The starting design is an antibody Fv set against an XRE family transcriptional regulator from Delftia, possibly a single domain of it.

Target sequence: MNPFKLFFCELDRRGRAEFAERCGTTPGLLSKLVYGGGKVELGLADVMVALGGGRFSLDALPLTERARFQNEARSIGHGRCA

Starting design: VH: EVKLEESGGGLVQPGGSMKLSCATSGFTFSDYYMDWVRQSPEKGLEWVAEILHKSDGYATYYAESVKGRFTISRDDSKRRVYLQMNTLRAEDTGIYYCTGEDDKHDAPVYWGQGTLVTVSA VL: DVVMTQTPLSLPVSLGNQASISCRSSQSLLRSNGNTFLHWYLQKPGQSPKLLIYKVSNLFSGVPDRFSGSGSGTDFTLKISRVEAEDLGVYFCSQDSHGPPTFGSGTKLEIK

This is the structural model for those sequences.
């Protein structure tokens, strides 16, 4: 089971609305990420992971092609600056 | 004038099927969550099902007692909500209300007058 | 599921007197963002329930100000300062802080 889908499905309606609000998005966008063909940009994906309390990681999210490329690029360069 | 009007109730045998409809007018239907709530002497008011609006993905939720047997749906162009009820049981007997919840109140602000469903041999 | 317990189940009252109805939940209805989704309804004979108070203490449009709601956590109260004949019927509390939404069993307000 996809960890983000599991996290989302365990939330009730109120929990989904509250999570969306904290992330700066909408319940509709979150539903599209779970059930539809929705994709998420890296900035929002990072916020979702940070607020998800360790329940899912970035690799559980349907990233846009741009977000996937940006994520790969930052992993290669992660050791360059302190 | 806000109006919610349920229809489709009646007498049905156990194991049978029935489809309820709720026609709405007088409010912006596409902005509302829609629910079915039933009332019986034995169990009082019981929430049955909910369907969210389009911006929340039309997500659906069901009471455990009806999950797998009932299906809620909506048609925003017709401003209607439906409840398909399959494999009906005696305990499904009751008056079925359609309700509307808005974001301003976060509560069911509109209730229909109800349609009676009787499940009896 | 959250159990909603109403007391009393029947409340005989003289017109013009105060009425007070209690609703208790089996767990706190306070959510982490500060919201409490506790509502009150009146069902008059032969009618569907109608919303009176939403989110503990907010009067719904058209509801007279002799109605008030209060409480927090697990304990909630509906008060009617001077009961009128149009107030007679069955009062329900409900919660939607935790899925599934659940209702109290009702309090019948009737003439003494």
């Amino acid at each position: 089971m996809n960890p983000f889908k599991l996290f989302f499905c365990e939330l009730d309606r109120r929990g989904r609305a509250e999570f969306a609000e904290r992330c700066g998005t909408t319940p509709g966008l979150l539903s599209k990420l779970v059930y539809g063909g929705g994709k998420v940009e890296l900035g929002l994906a990072d916020v979702m992971v940070a607020l998800g309390g360790g329940r899912f990681s970035l690799d559980a999210l349907p990233l846009t092609e741009r977000a996937r490329f940006q994520n790969e690029a930052r992993s290669i360069g992660h050791g360059r600056c302190a | 004038e806000v109006k919610l009007e349920e229809s489709g109730g009646g007498l049905v045998q156990p194991g049978g099927s029935m489809k309820l409809s709720c026609a709405t007018s007088g409010f912006t239907f596409s902005d509302y969550y829609m629910d079915w709530v039933r009332q019986s002497p034995e169990k009082g008011l019981e929430w049955v099902a909910e369907i969210l609006h389009k911006s929340d993905g039309y997500a659906t939720y069901y009471a455990e007692s009806v999950k797998g047997r009932f299906t809620i749906s909506r048609d925003d162009s017709k401003r209607r909500v439906y409840l398909q009820m399959n494999t009906l049981r005696a305990e499904d007997t009751g008056i079925y209300y359609c309700t509307g919840e808005d974001d301003k109140h976060d509560a069911p602000v509109y209730w229909g007058q109800g349609t009676l469903v009787t499940v009896s041999a | 599921d959250v159990v909603m317990t109403q007391t009393p189940l029947s409340l005989p009252v003289s017109l013009g007197n105060q009425a007070s109805i209690s609703c208790r939940s089996s767990q706190s209805l306070l959510r982490s963002n500060g919201n409490t989704f506790l509502h009150w309804y009146l069902q008059k004979p032969g009618q569907s329930p109608k919303l009176l108070i939403y989110k503990v203490s907010n009067l719904f449009s058209g509801v007279p100000d002799r109605f008030s709601g209060s409480g927090s956590g697990t304990d909630f109260t509906l008060k009617i300062s001077r009961v009128e004949a149009e107030d007679l019927g069955v009062y329900f509390c409900s919660q939607d802080s935790h899925g599934p939404p659940t209702f109290g069993s009702g309090t019948k307000l009737e003439i003494k």

All structures and binding outcomes here are computed predictions, not measurements. Numbering runs sequentially along each chain, and residues marked heavy or light belong to the antibody.

The design gathers around the target's helical arginines R13 and R14. Heavy E50 forms a salt bridge with R13, heavy D106 with R14, and heavy E101 and light D96 with both. Heavy Y33 and heavy L52 lie against R13, and light F37 against R14. On one flank, light R31 pairs with the target's D12 and E18. On the other, heavy D56 meets the target's P27, G28 and S31.

What happens with light R31L?

The result is a predicted loss. This CDR-L1 arginine bridges to target D12 and E18 and rests on R14, whereas the leucine mutant has no reliable placement. A purely greasy side chain probably suits this charged patch poorly.

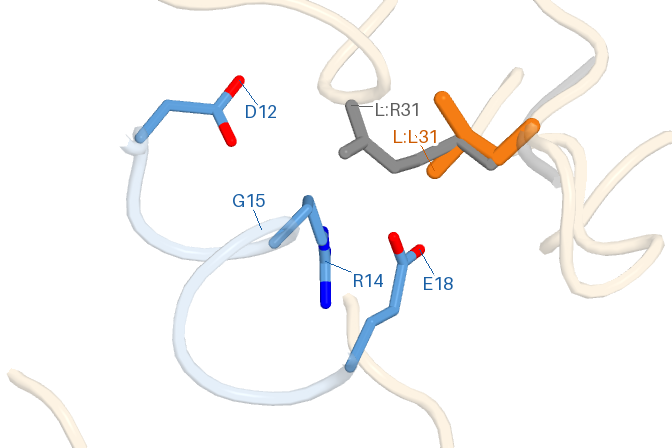
Light R31L, overlaid on the earlier pose near target D12, R14 and E18, with the old side chain gray, the new one orange and the target blue. These views use one predicted model apiece and draw its polar contacts as dashes; some don't hold up in repeat predictions, and the text doesn't count them.

What does heavy G57Y do?

It brings a predicted gain and becomes the working design. Glycine in CDR-H2 only grazes target S31, while tyrosine lies across S31, K32 and G36, apparently covering unused surface. Elsewhere, light S32 gains a hydrogen bond to target E18, and heavy D56 leaves target P27.

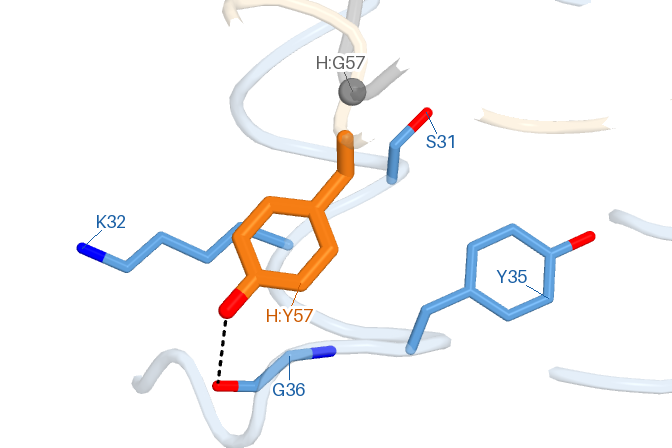
Heavy G57Y beside target S31, K32, Y35 and G36.

How do heavy Y57E and D106P fare with light R31F and F37R?

Together they give a large predicted loss. The mutant gives up the new ring and alters three neighbors of target R14, putting a positive charge where phenylalanine lay against that arginine. Its pose is uncertain, and no single replacement can be blamed.

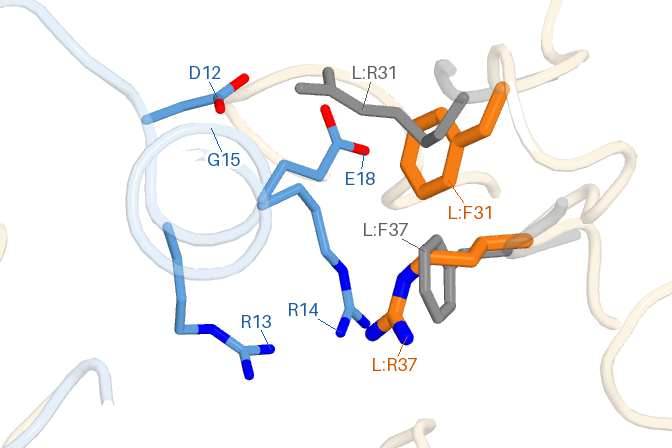
Light R31F and F37R, overlaid on the earlier pose near target D12, R14 and E18.

What about heavy E50K and Y57H with light D96N and S97Y?

Again the predicted loss is large, with no dependable pose. Heavy E50 and light D96 both pair with target R13, so reversing one charge and neutralizing the other plausibly hurts. The smaller ring at heavy 57 and the added bulk at light 97, which only brushed target D12 and R14, may also contribute.

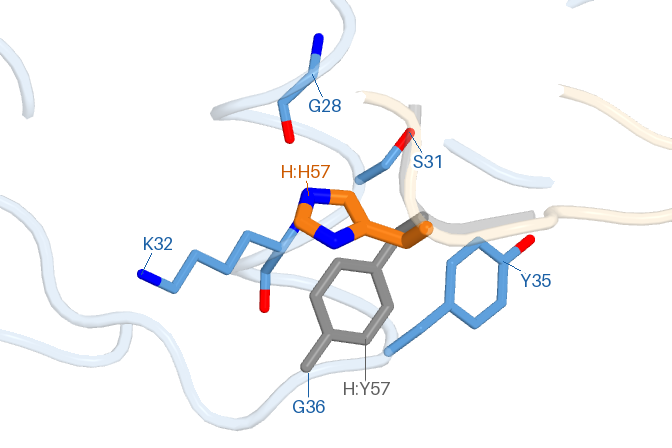
Heavy Y57H, overlaid on the earlier pose near target S31, K32 and G36.

And heavy E50A, Y57S and A59D with light D96P?

A large predicted loss follows. The same two acids disappear, as does the tyrosine ring, while an aspartate arrives near target Y35. The mutant cannot be placed with confidence, and the replacements cannot be judged separately.

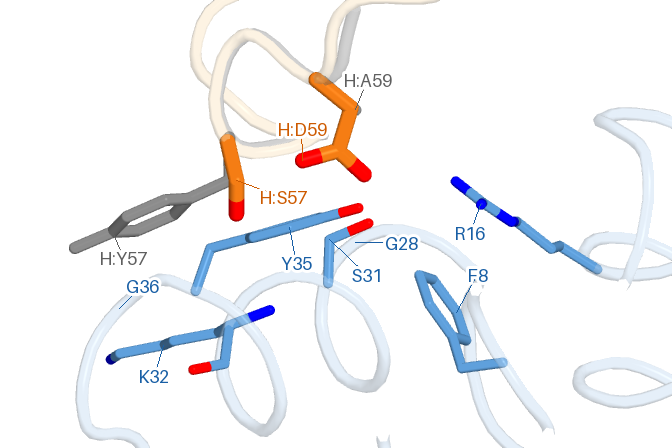
Heavy Y57S and A59D, overlaid on the earlier pose near target R16, S31 and Y35.

What comes of heavy D106W?

This is a predicted loss. The CDR-H3 aspartate hydrogen-bonds through its backbone to target R14, and with tryptophan the pose becomes doubtful. The big ring may crowd that arginine or distort the loop.

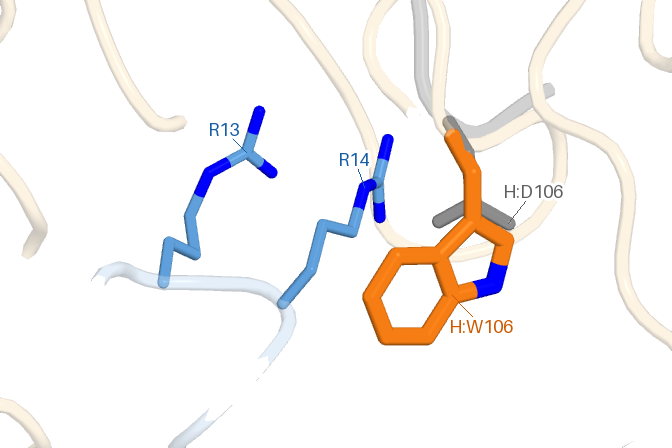
Heavy D106W beside target R13 and R14.

How does light D96E compare?

It too is a predicted loss. Glutamate in CDR-L3 keeps the salt bridges to target R13 and R14 and the backbone hydrogen bond to R14, but heavy D106 loses its own bond to R14. The extra length may unsettle a closely fitted cluster.

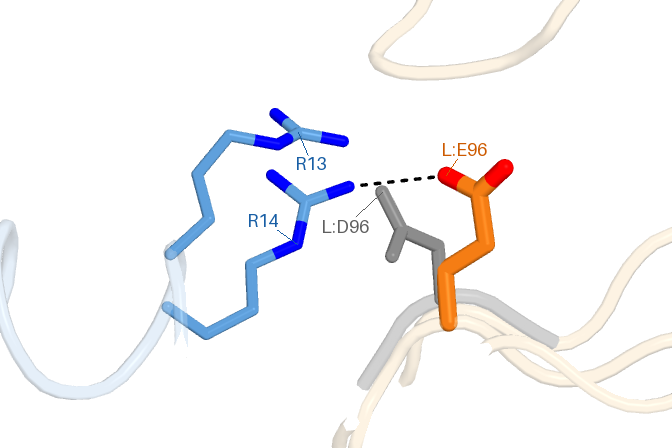
Light D96E beside target R13 and R14.

What is the effect of heavy S55E?

The prediction hardly moves, so the working design keeps serine. Serine skims target G28, and glutamate skims G28 and S31, finding no partner for its charge.

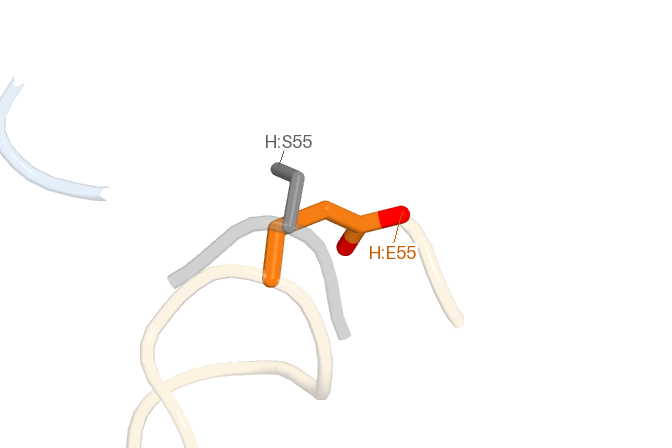
Heavy S55E, with no target residue near enough to draw.

What about heavy D56E, next door?

This mutant earns a predicted gain and is carried forward. Aspartate's hydrogen bond to the backbone of target G28 gives way to glutamate resting on P27, while light R31 loses its salt bridge to target D12. The longer chain may fit better, though the contacts do not clearly explain the gain.

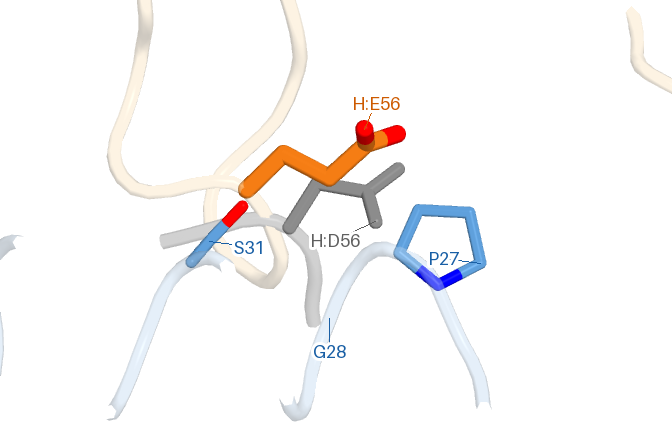
Heavy D56E beside target P27, G28 and S31.

What does light F37Y change?

The outcome is a predicted loss. Either ring lies against target R14. Light R31 regains target D12, but light N33 loses a hydrogen bond to target E21, so the added hydroxyl may nudge CDR-L1.

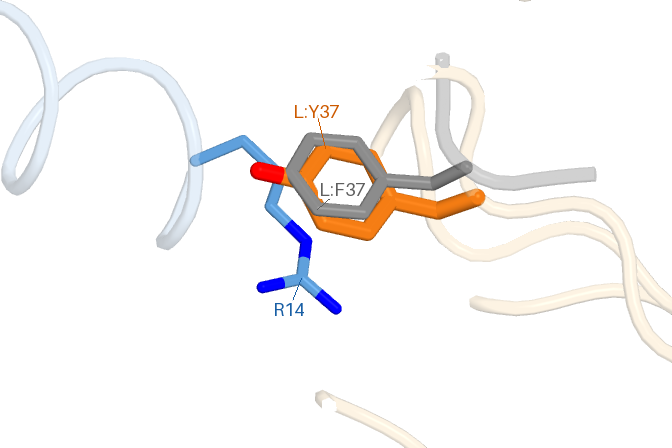
Light F37Y beside target R14.

How does heavy Y57F fare?

Predicted binding is about level, and tyrosine stays. Both rings cover target S31, K32, Y35 and G36, suggesting that the hydroxyl adds little.

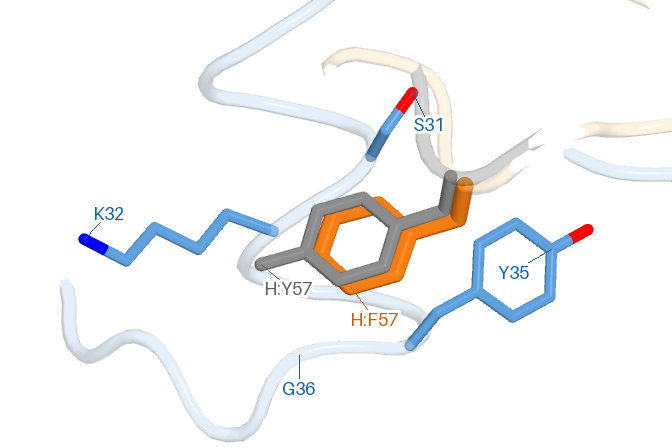
Heavy Y57F beside target S31, K32, Y35 and G36.

And heavy Y57L?

Here there is a predicted loss. Leucine keeps target S31 and Y35 but misses K32 and G36, and light R31 regaining target D12 does not compensate. A broad, flat ring seems to matter beyond simple hydrophobicity.

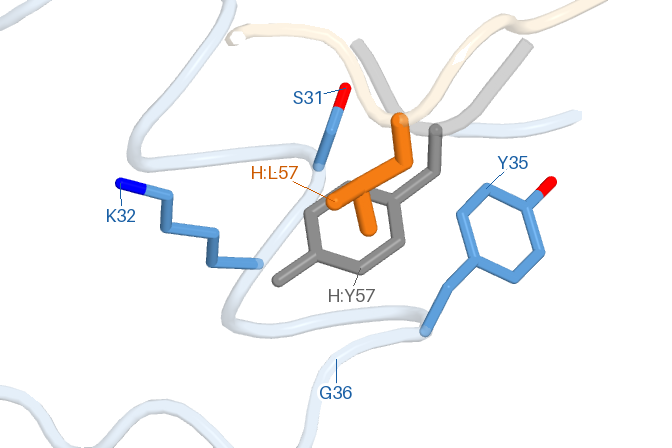
Heavy Y57L beside target S31, K32, Y35 and G36.

What happens when heavy S55D, A59D and D106Q come together?

They produce a predicted gain, and all three join the working design. Where alanine scarcely reached target R16, heavy D59 forms a salt bridge with it and a hydrogen bond to target Y35. Heavy D55 remains peripheral, and heavy Q106 keeps the backbone bond to target R14 while giving up a salt bridge. The new contacts make heavy D59 a plausible contributor, but no mutant isolates it, and it also appeared in an earlier losing combination.

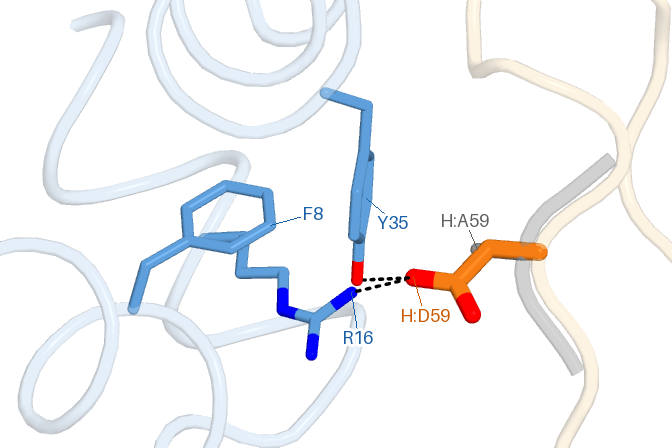
Heavy A59D beside target F8, R16 and Y35.

What of heavy H53L with light R31N, S32E and N35K?

Another predicted gain results, and all four are kept. Light N31 hydrogen-bonds to target E18 in place of arginine's salt bridge. Light K35 reaches target E18 and E21, where asparagine had no steady partner, and light E32 trades serine's bond to E18 for a salt bridge with target R22. Heavy 53 makes no lasting contact either way.

Elsewhere, heavy Y61 gains contacts with target L11, D12 and R13, while hydrogen bonds from light N33 to target E21 and light D96 to target R14 drop away. CDR-L1 appears to match the helix's charges better, though the credit belongs to the group.

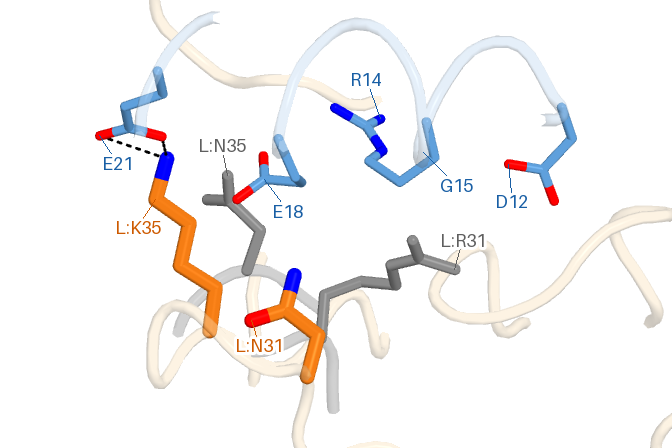
Light R31N and N35K beside target R14, E18 and E21.

How do heavy Y57V and E101Q do with light F37W?

The mutant suffers a large predicted loss. Valine touches only target Y35, glutamine reduces the salt bridges with target R13 and R14 to a hydrogen bond with R13, and tryptophan keeps target R14 but loses E18. Several neighboring hydrogen bonds also go, so the cost is probably shared.

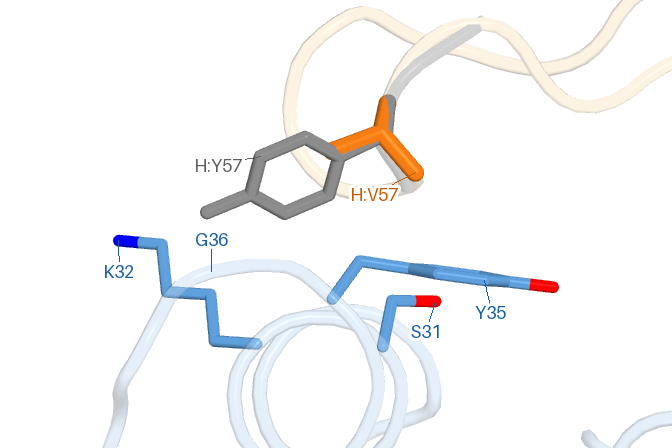
Heavy Y57V beside target S31, K32, Y35 and G36.

What about heavy L52F and Y57R with light N33Y and G99T?

These bring a large predicted loss. Heavy F52 still lies on target R13, but heavy R57 retains only target Y35. Light Y33 rests on target E18 and R22 without asparagine's hydrogen bonds to E18, and light T99 loses glycine's backbone bond to target D12. Added bulk seems a poor trade for these polar contacts, although no replacement is tested alone.

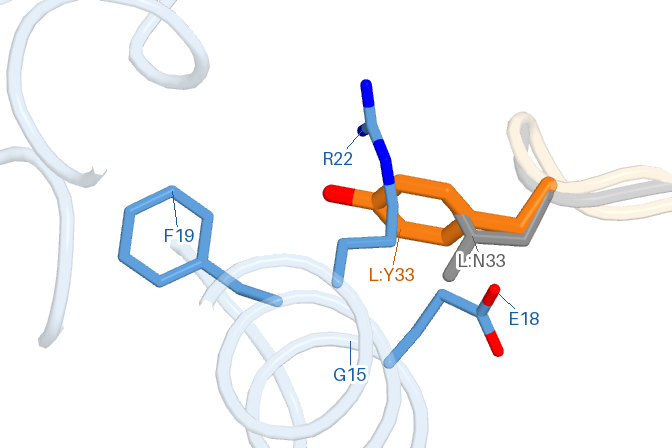
Light N33Y beside target E18 and R22, with the old binder overlaid on the new pose.

What follows from heavy L52Y, E56Y, Y57P and E101H?

The predicted loss is large, and no trustworthy pose emerges. The replacements alter packing on target R13 and P27, swap the aromatic ring for a backbone-constraining proline, and remove an acid serving target R13 and R14. Any of these could contribute.

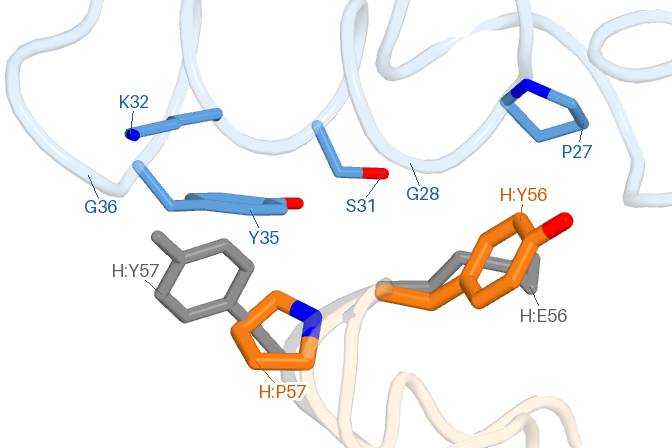
Heavy E56Y and Y57P, overlaid on the earlier pose near target P27, S31 and Y35.

What does heavy Y57G do?

Returning to glycine causes a large predicted loss. Coverage of target S31, K32, Y35 and G36 shrinks to a faint touch on S31. Since nothing else is replaced, the ring's predicted value is clear.

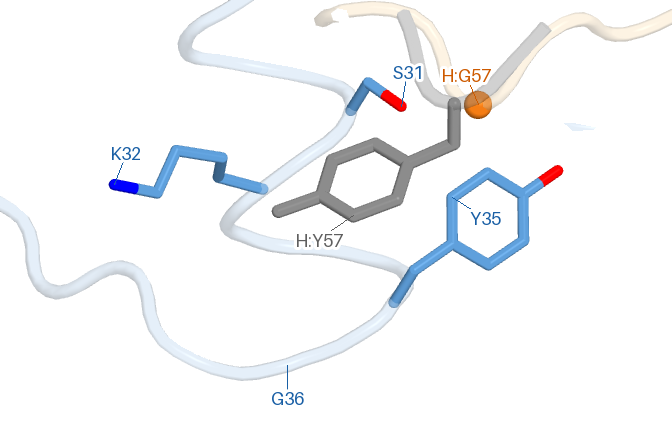
Heavy Y57G beside target S31, K32, Y35 and G36.

Which design comes out best?

The working design with heavy H53L, S55D, D56E, G57Y, A59D and D106Q and light R31N, S32E and N35K shows a large predicted gain over the start, and its interface is modelled with confidence.

Its sequence: VH: EVKLEESGGGLVQPGGSMKLSCATSGFTFSDYYMDWVRQSPEKGLEWVAEILLKDEYYDTYYAESVKGRFTISRDDSKRRVYLQMNTLRAEDTGIYYCTGEDDKHQAPVYWGQGTLVTVSA VL: DVVMTQTPLSLPVSLGNQASISCRSSQSLLNENGKTFLHWYLQKPGQSPKLLIYKVSNLFSGVPDRFSGSGSGTDFTLKISRVEAEDLGVYFCSQDSHGPPTFGSGTKLEIK

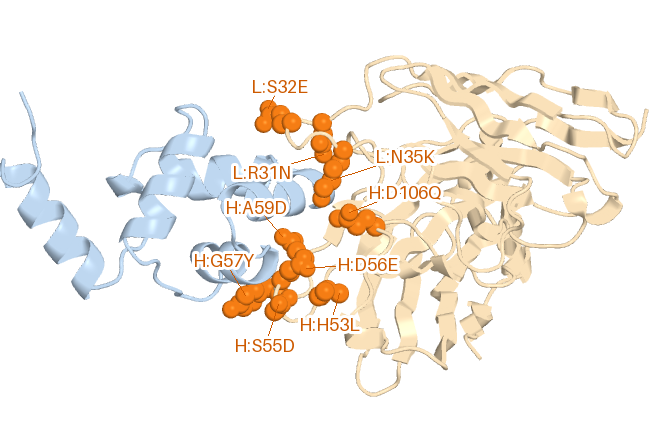
The whole final complex, with the target pale blue, the binder pale orange and side chains that differ from the start as orange spheres.

So what does this target want from a binder?

The predictions favor acids at heavy 50, heavy 101 and light 96 around target R13 and R14, with aspartate preferred at light 96. Heavy Y33, L52 and Y61 and light F37 supply the surrounding packing. They favor tyrosine or phenylalanine at heavy 57 to span target S31, K32, Y35 and G36, and glutamate at heavy 56 against target P27. With support only from combined replacements, they also favor heavy D59 facing target R16 and Y35, and a polar CDR-L1 with light N31, N33 and K35 toward target E18 and E21 and light E32 toward target R22.

They argue against shrinking heavy 57, and against leucine at light 31, tryptophan at heavy 106 or tyrosine at light 37. Every combination that removes an acid at heavy 50, heavy 101 or light 96 is a large predicted loss, though each also replaces the ring at heavy 57.